The target was a bacterial KTSC domain-containing protein.

Target sequence: MPHVESSMMTAVCYDAALRELEITFATGRVYVYGDVPAEIYAALLAAPSKGEYFNAAIRDAFPTRRTR

Starting minibinder: DLGLSEREMALGPRGDLRVFRRYLKSRGFSDERAKRILRGLVRTRPFARLVIAHAEYADDPSPETRAELLKAWDEVEAEFRRRVAAQ

Backbone model:
Amino acid sequence: MPHVESSMMTAVCYDAALRELEITFATGRVYVYGDVPAEIYAALLAAPSKGEYFNAAIRDAFPTRRTR
Amino acid sequence: DLGLSEREMALGPRGDLRVFRRYLKSRGFSDERAKRILRGLVRTRPFARLVIAHAEYADDPSPETRAELLKAWDEVEAEFRRRVAAQ
């Protein structure tokens, strides 16, 4: 699971075959976002503020489930 | 109508949104409507490509990465204008 540099997120993992983006937040909570295009995952990794990009482009934009 | 200045380019995606927000305010859009338009724009694949292009240019500022950044900008501007026109 790749580690990213963000105070909000401690880990981001993407499954291209399932189109699932898994984010572990600093709180310890883990969410999986479904139906996420690879371009959105790549943009999240590239964003200068991953928290801002997540809030604007990902949160509430994809089917979501909490796994922890 | 929207030139991307060197200063705005250096701010990354925040600079891009500043340009679009400034345009919307100058055209009389309410804060609420402007936020809705920009949220829709940020969720698009052209905007995702623009975010990536900014990162590549910042990592390797060259004529090639600059050209790709400006190309990505043009695609997002076109999408932005389409969304404004649909209001």

All structures and binding effects here are computed predictions, not measurements, and may be mistaken.

## Mutant 1: R43M

The binder's Arg43, on helix 3, lay against target Ala57 and Ala61. With R43M, the design ranked far lower than the starting sequence, which remained the baseline. No reliable binding arrangement emerged. Methionine is long and flexible but uncharged, so the arginine probably contributed more than packing.

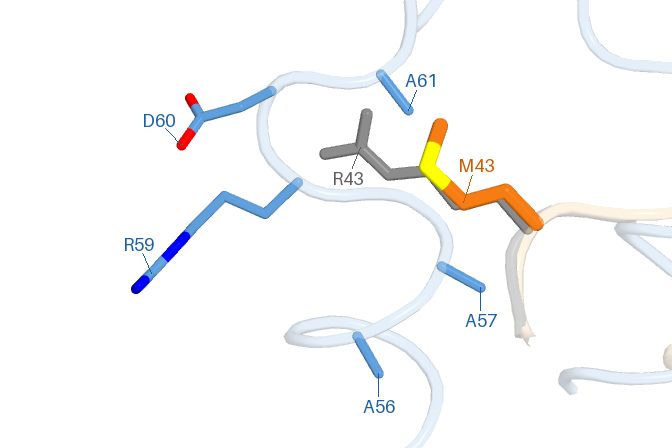
R43M laid onto the baseline pose, with the old side chain gray, the new one orange, and target Ala56, Ala57, Arg59, Asp60 and Ala61 blue. Dashes in these pictures mark polar contacts in a single prediction; the description keeps to bonds found in a majority of the models.

## Mutant 2: A48W

A48W enlarged a helix 4 alanine that rested against target Glu39. Predicted binding was much weaker, and the binder could not be placed with confidence. The helix may approach the target too closely here to admit an indole ring.

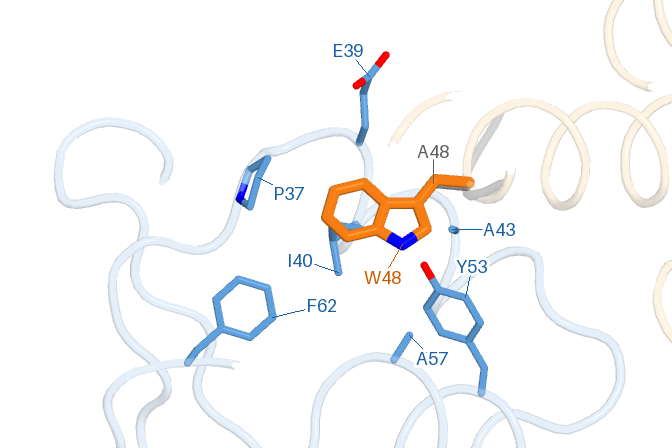
A48W overlaid on the baseline pose near target Glu39, Ile40, Ala43 and Tyr53.

## Mutant 3: V51M

Binder Val51, on helix 4, nestled among target Ala43, Ala46, Ala47 and Tyr53. The V51M mutant ranked lower. Methionine kept the other contacts but lost target Ala46, and binder Val42 parted from target Ala56. The longer, unbranched chain probably fitted this hydrophobic patch less neatly.

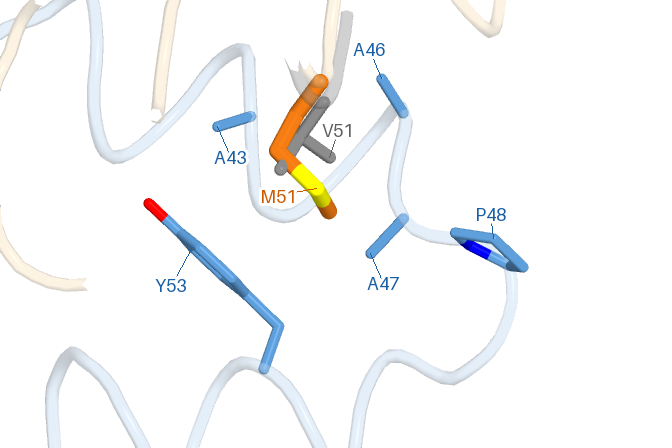
V51M among target Ala43, Ala46, Ala47, Pro48 and Tyr53.

## Mutant 4: A48V

A48V made a more modest addition to the binder alanine beside target Glu39. The modelled interface deteriorated sharply, leaving no trustworthy contacts. Since even valine was costly, there seemed to be little room beyond a methyl group, though valine's lower helix propensity may also have mattered.

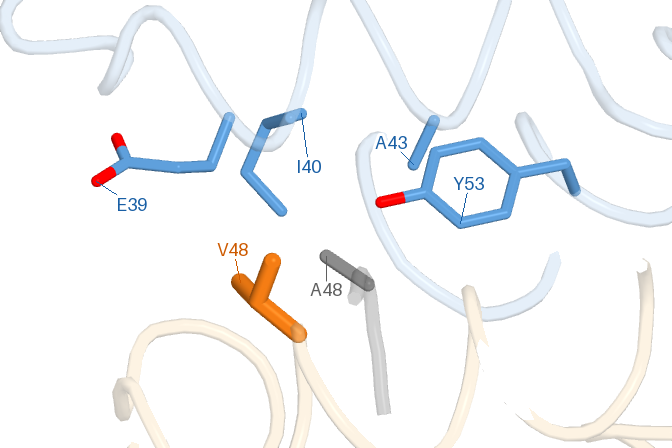
A48V beside target Glu39, Ile40, Ala43 and Tyr53.

## Mutant 5: R39S

R39S shortened a helix 3 arginine that only grazed target Asn55, Ala56, Arg59 and Asp60. Predicted binding was essentially unchanged, and the baseline stayed. Serine retained just a faint contact with target Ala56, suggesting that neither length nor charge was essential at this position.

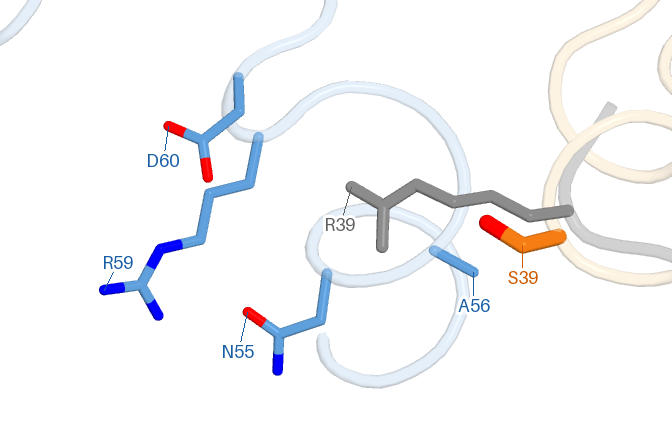
R39S near target Asn55, Ala56, Arg59 and Asp60.

## Mutant 6: P13W/R45H

P13W/R45H replaced a helix 2 proline that touched target Pro48 and a helix 4 arginine that touched target Pro37. The pair ranked about level with the baseline and was not kept. Tryptophan lay against target Glu52, Tyr53 and Ala56, while histidine stayed on target Pro37 and hydrogen-bonded to Glu39. The new contacts may simply have made up for what was lost.

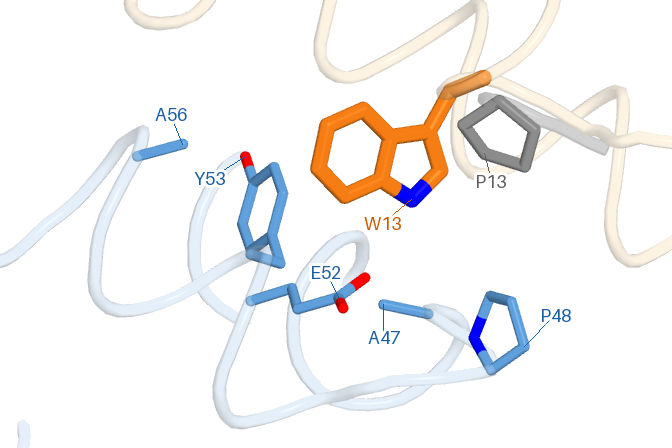
P13W with target Ala47, Pro48, Glu52, Tyr53 and Ala56.

## Mutant 7: R14N/A48K

Binder Arg14, on helix 2, formed a salt bridge with target Glu52, while binder Ala48 met target Glu39. The R14N/A48K mutant was predicted to bind far more weakly, and its position on the target was uncertain. Asparagine cannot form the salt bridge, and lysine may have been too large despite the nearby glutamate. Either mutation could have been responsible.

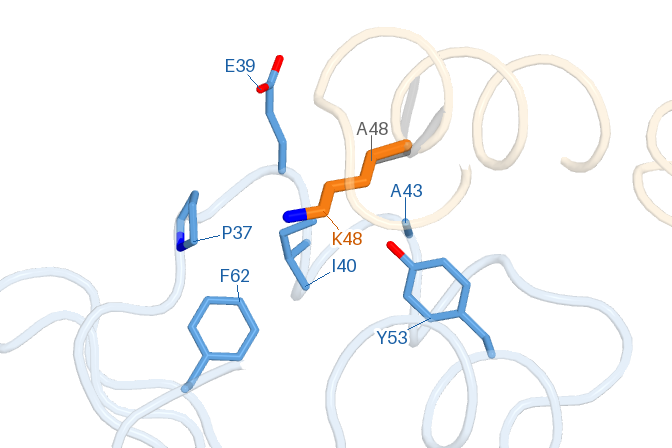
A48K superimposed on the baseline pose near target Glu39, Ile40, Ala43 and Tyr53.

## Mutant 8: R43K

R43K put another basic residue where the binder's arginine met target Ala57 and Ala61. The ranking held steady, and the baseline kept its arginine. Lysine preserved the same packing. Set against methionine, this suggested that positive charge mattered, perhaps because target Asp60 was nearby, although no salt bridge appeared there.

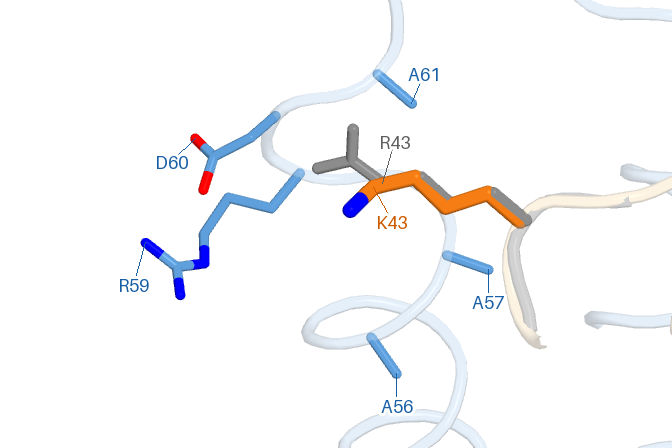
R43K beside target Ala56, Ala57, Arg59, Asp60 and Ala61.

## Mutant 9: R43Y/A55L

R43Y/A55L changed the arginine lying on target Ala57 and Ala61, along with a helix 4 alanine touching target Ala46. Predicted binding was far weaker, with no dependable model of the complex. Losing the charge at binder position 43 could have been enough, so leucine's own effect remained unknown.

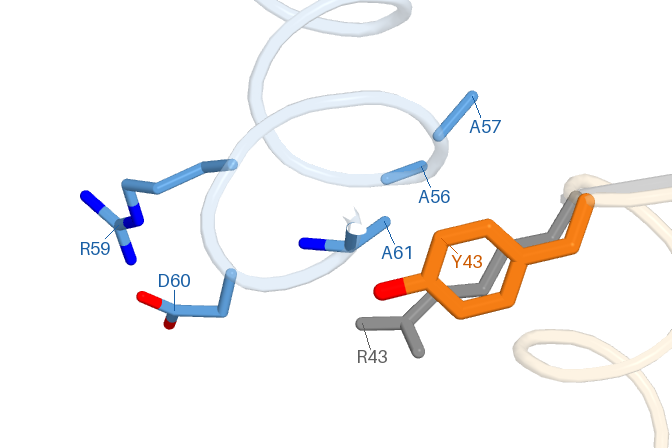
R43Y laid onto the baseline pose by target Ala56, Ala57, Asp60 and Ala61.

## Mutant 10: R39Y/R43V

On binder helix 3, R39Y/R43V replaced the arginine that skimmed the surface around target Asn55 and the one resting on target Ala57 and Ala61. This mutant ranked much lower and had no convincing placement. Because binder position 39 had tolerated serine, R43V was the likelier cause, though a bulky tyrosine might have carried its own cost.

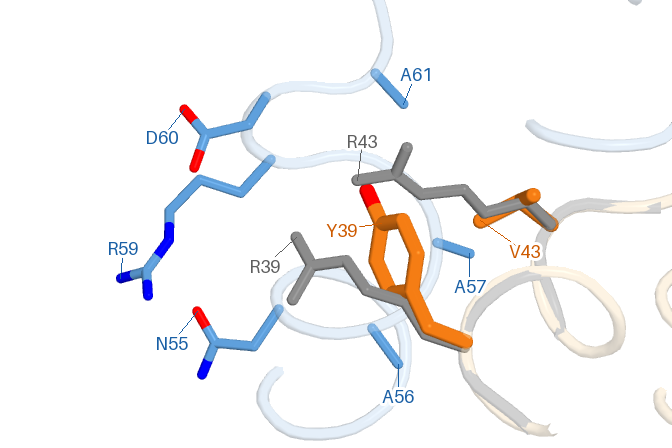
R39Y/R43V overlaid on the baseline pose near target Asn55, Ala56, Ala57, Asp60 and Ala61.

## Mutant 11: R43I

R43I substituted a branched hydrophobic residue for the binder arginine contacting target Ala57 and Ala61. The modelled interface deteriorated severely, and its geometry became unreliable. As with methionine, a nonpolar chain apparently could not stand in for a basic one, even opposite alanines.

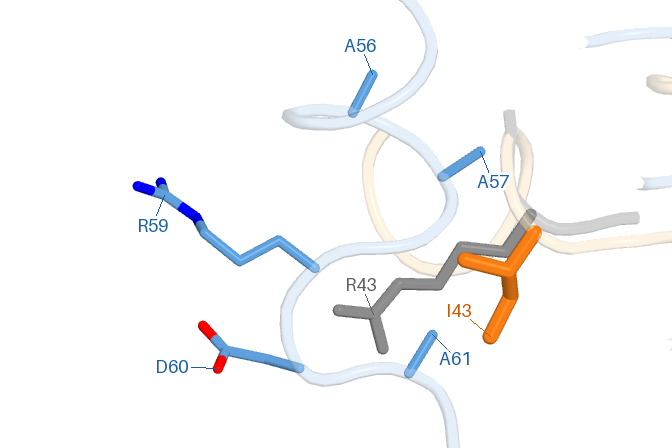
R43I with target Ala56, Ala57, Arg59, Asp60 and Ala61.

## Mutant 12: R14I/A48E

R14I/A48E altered the binder's salt-bridge partner for target Glu52 and its alanine against target Glu39. The mutant was predicted to bind much more weakly, without a well-defined pose. Glutamate plausibly brought both crowding and repulsion from target Glu39, but that could not be separated from the loss of the arginine.

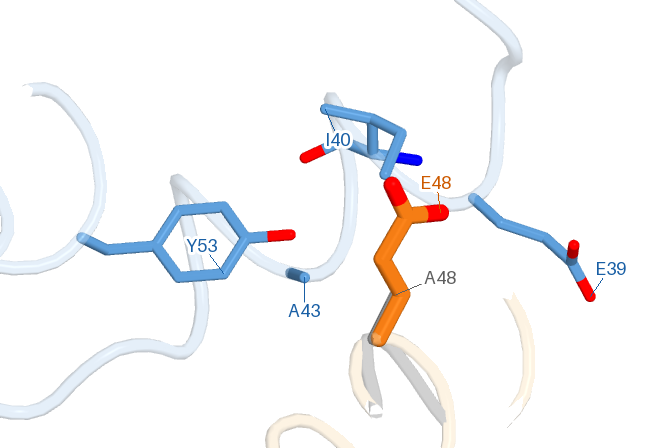
A48E superimposed on the baseline pose beside target Glu39, Ile40, Ala43 and Tyr53.

## Mutant 13: V42I

Binder Val42, on helix 3, sat against target Ala56 and Ala57, and V42I extended it by one carbon. Predicted binding was stronger, and this mutant became the baseline. Isoleucine touched the same alanines, so the gain probably came from filling the space over them more completely while keeping a branched, nonpolar shape.

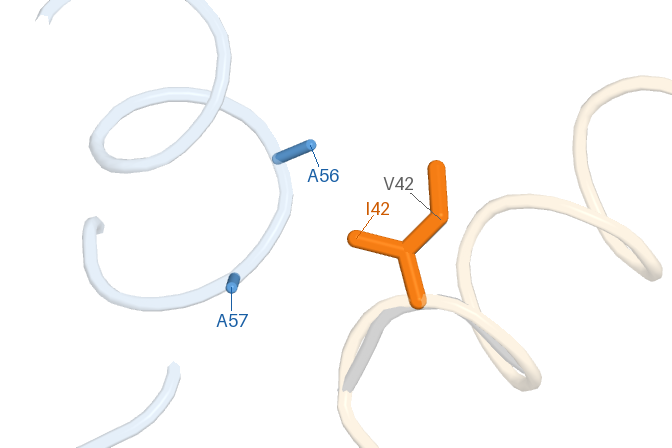
V42I against target Ala56 and Ala57.

## Mutant 14: R49D/I52V

On helix 4, binder Arg49 lay along target Glu39 and formed a salt bridge with it, while binder Ile52 covered target Ala42 and Ala43. R49D/I52V ranked far lower than the new baseline, yielding no credible complex. Turning an attractive charge pair into a repulsive one was the likely cause, although the smaller valine was not tested alone.

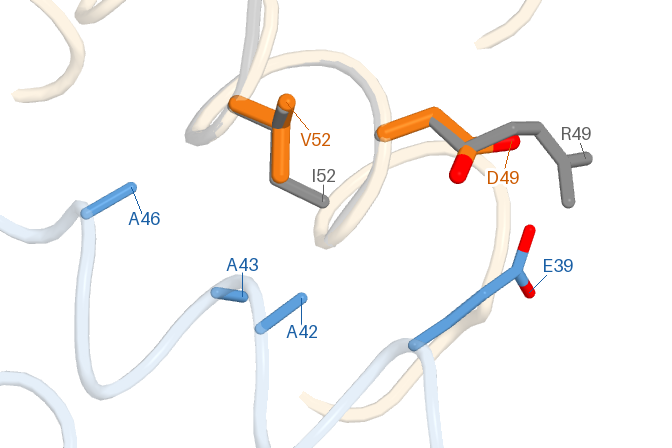
R49D/I52V laid onto the baseline pose near target Glu39, Ala42, Ala43 and Ala46.

## Mutant 15: V51I

V51I lengthened the binder valine seated among target Ala43, Ala46, Ala47 and Tyr53. Predicted binding stayed about the same, so the mutation was not carried forward. Isoleucine kept all those contacts. Elsewhere, binder Ile42 reached target Tyr53, while binder Arg43 lost the hydrogen bond it made in this baseline to the backbone of target Ala56. The patch seemed to accept a slightly larger residue that retained valine's branching.

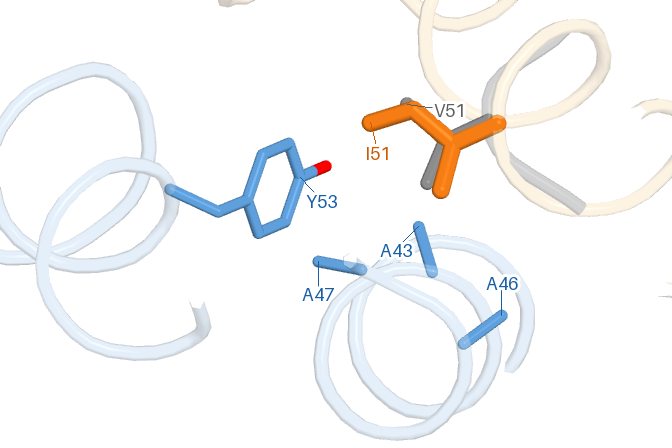
V51I among target Ala43, Ala46, Ala47 and Tyr53.

## Mutant 16: V51N/E77R

V51N/E77R changed the same valine, on target Ala43, Ala46, Ala47 and Tyr53, and a helix 5 glutamate that made no consistent contact with the target. The modelled interface deteriorated greatly, and new contacts could not be assigned. A polar amide in a hydrophobic patch was the simplest explanation, though an indirect effect of the charge reversal remained possible.

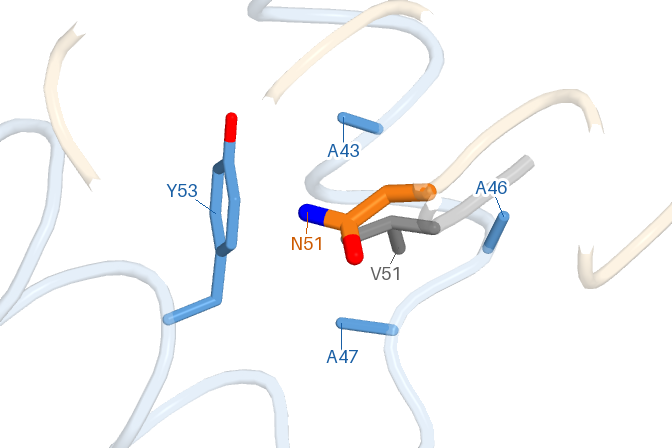
V51N facing target Ala43, Ala46, Ala47 and Tyr53.

## Mutant 17: R43F/R45N

In the baseline, binder Arg43 touched target Ala57 and Ala61 and hydrogen-bonded to the backbone of target Ala56, while binder Arg45 formed a salt bridge with target Glu39. With R43F/R45N, predicted binding was much weaker and the binding mode unresolved. Phenylalanine's ring cannot donate that hydrogen bond and asparagine has no charge, so both mutations may have contributed.

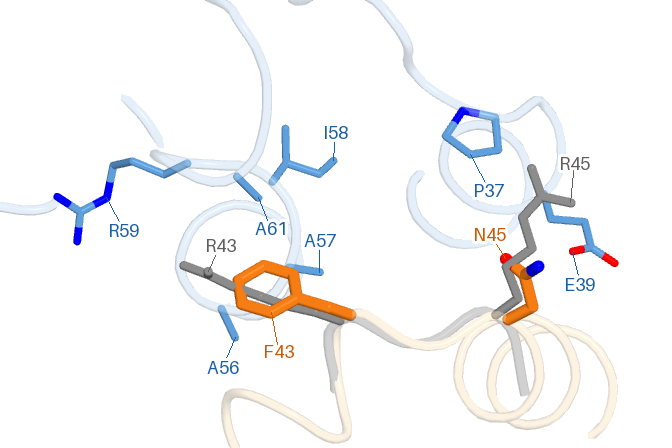
R43F/R45N overlaid on the baseline pose with target Pro37, Glu39, Ala56, Ala57 and Ala61.

## Mutant 18: I52V/A55K

Along binder helix 4, I52V/A55K trimmed the isoleucine over target Ala42 and Ala43 and replaced the alanine against target Ala46. The modelled interface improved, and both mutations joined V42I in the baseline. Each new residue kept its predecessor's partners, while binder Ala48 gained contact with target Ile40 and binder Val51 lost target Tyr53. The helix may have settled slightly differently, but the contacts did not clearly explain the gain, and neither mutation could be credited alone. Valine's presence here did strengthen the suspicion that R49D had caused the drop in R49D/I52V.

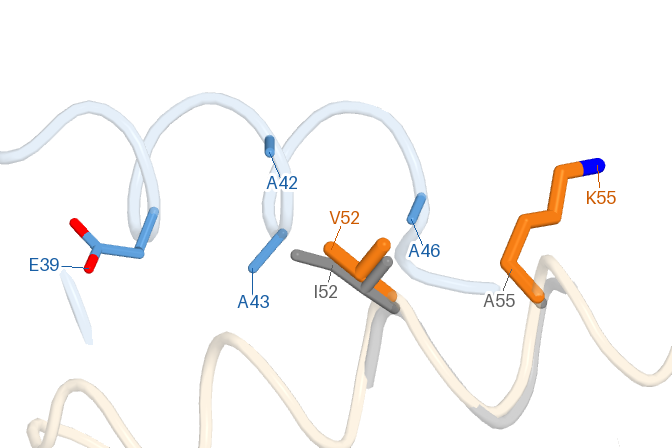
I52V/A55K beside target Glu39, Ala42, Ala43 and Ala46.

## What the predictions favored

The best design carried V42I/I52V/A55K, ranked far higher than the start, and had a confidently modelled interface.

Its sequence: DLGLSEREMALGPRGDLRVFRRYLKSRGFSDERAKRILRGLIRTRPFARLVVAHKEYADDPSPETRAELLKAWDEVEAEFRRRVAAQ

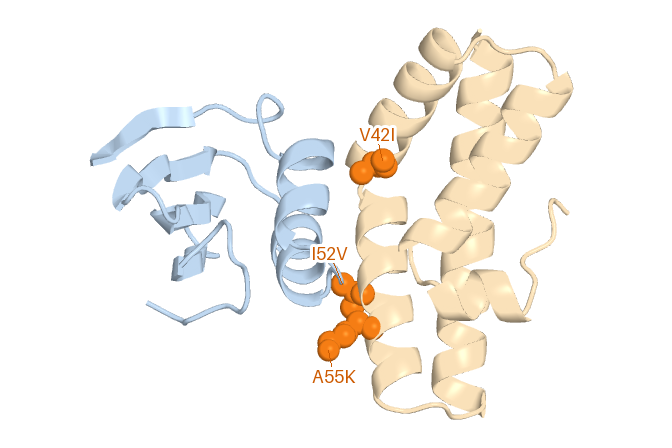
The whole final complex, with the target pale blue, the binder pale orange and the side chains changed by V42I/I52V/A55K as orange spheres.

The predictions favored compact, branched hydrophobic residues over the target's alanine-rich surface. Isoleucine at binder position 42 suited target Ala56 and Ala57, and valine or isoleucine at 51 suited target Ala43, Ala46 and Ala47. Binder Val52 and Lys55 were favored as a pair over target Ala42, Ala43 and Ala46. Binder position 48, close against target Glu39 and Ile40, did best as alanine.

Around that core, the models favored positive charge. Binder Arg14 paired with target Glu52, and binder Arg45 and Arg49 with target Glu39, although none of these arginines was mutated alone. The evidence was clearest at binder position 43, where only arginine or lysine maintained predicted binding. In the best design, that arginine lay on target Ala57 and Ala61 and hydrogen-bonded to the backbone of target Arg59. Binder Arg39 bonded to the backbone of target Asn55, but had earlier been replaceable by serine, and P13W/R45H had likewise been tolerated.

On the binder, the predictions argued against an uncharged residue at 43, anything larger than alanine at 48, and methionine at 51. Less directly, the paired mutations counselled against a polar residue at 51, an acid at 49, and giving up Arg14.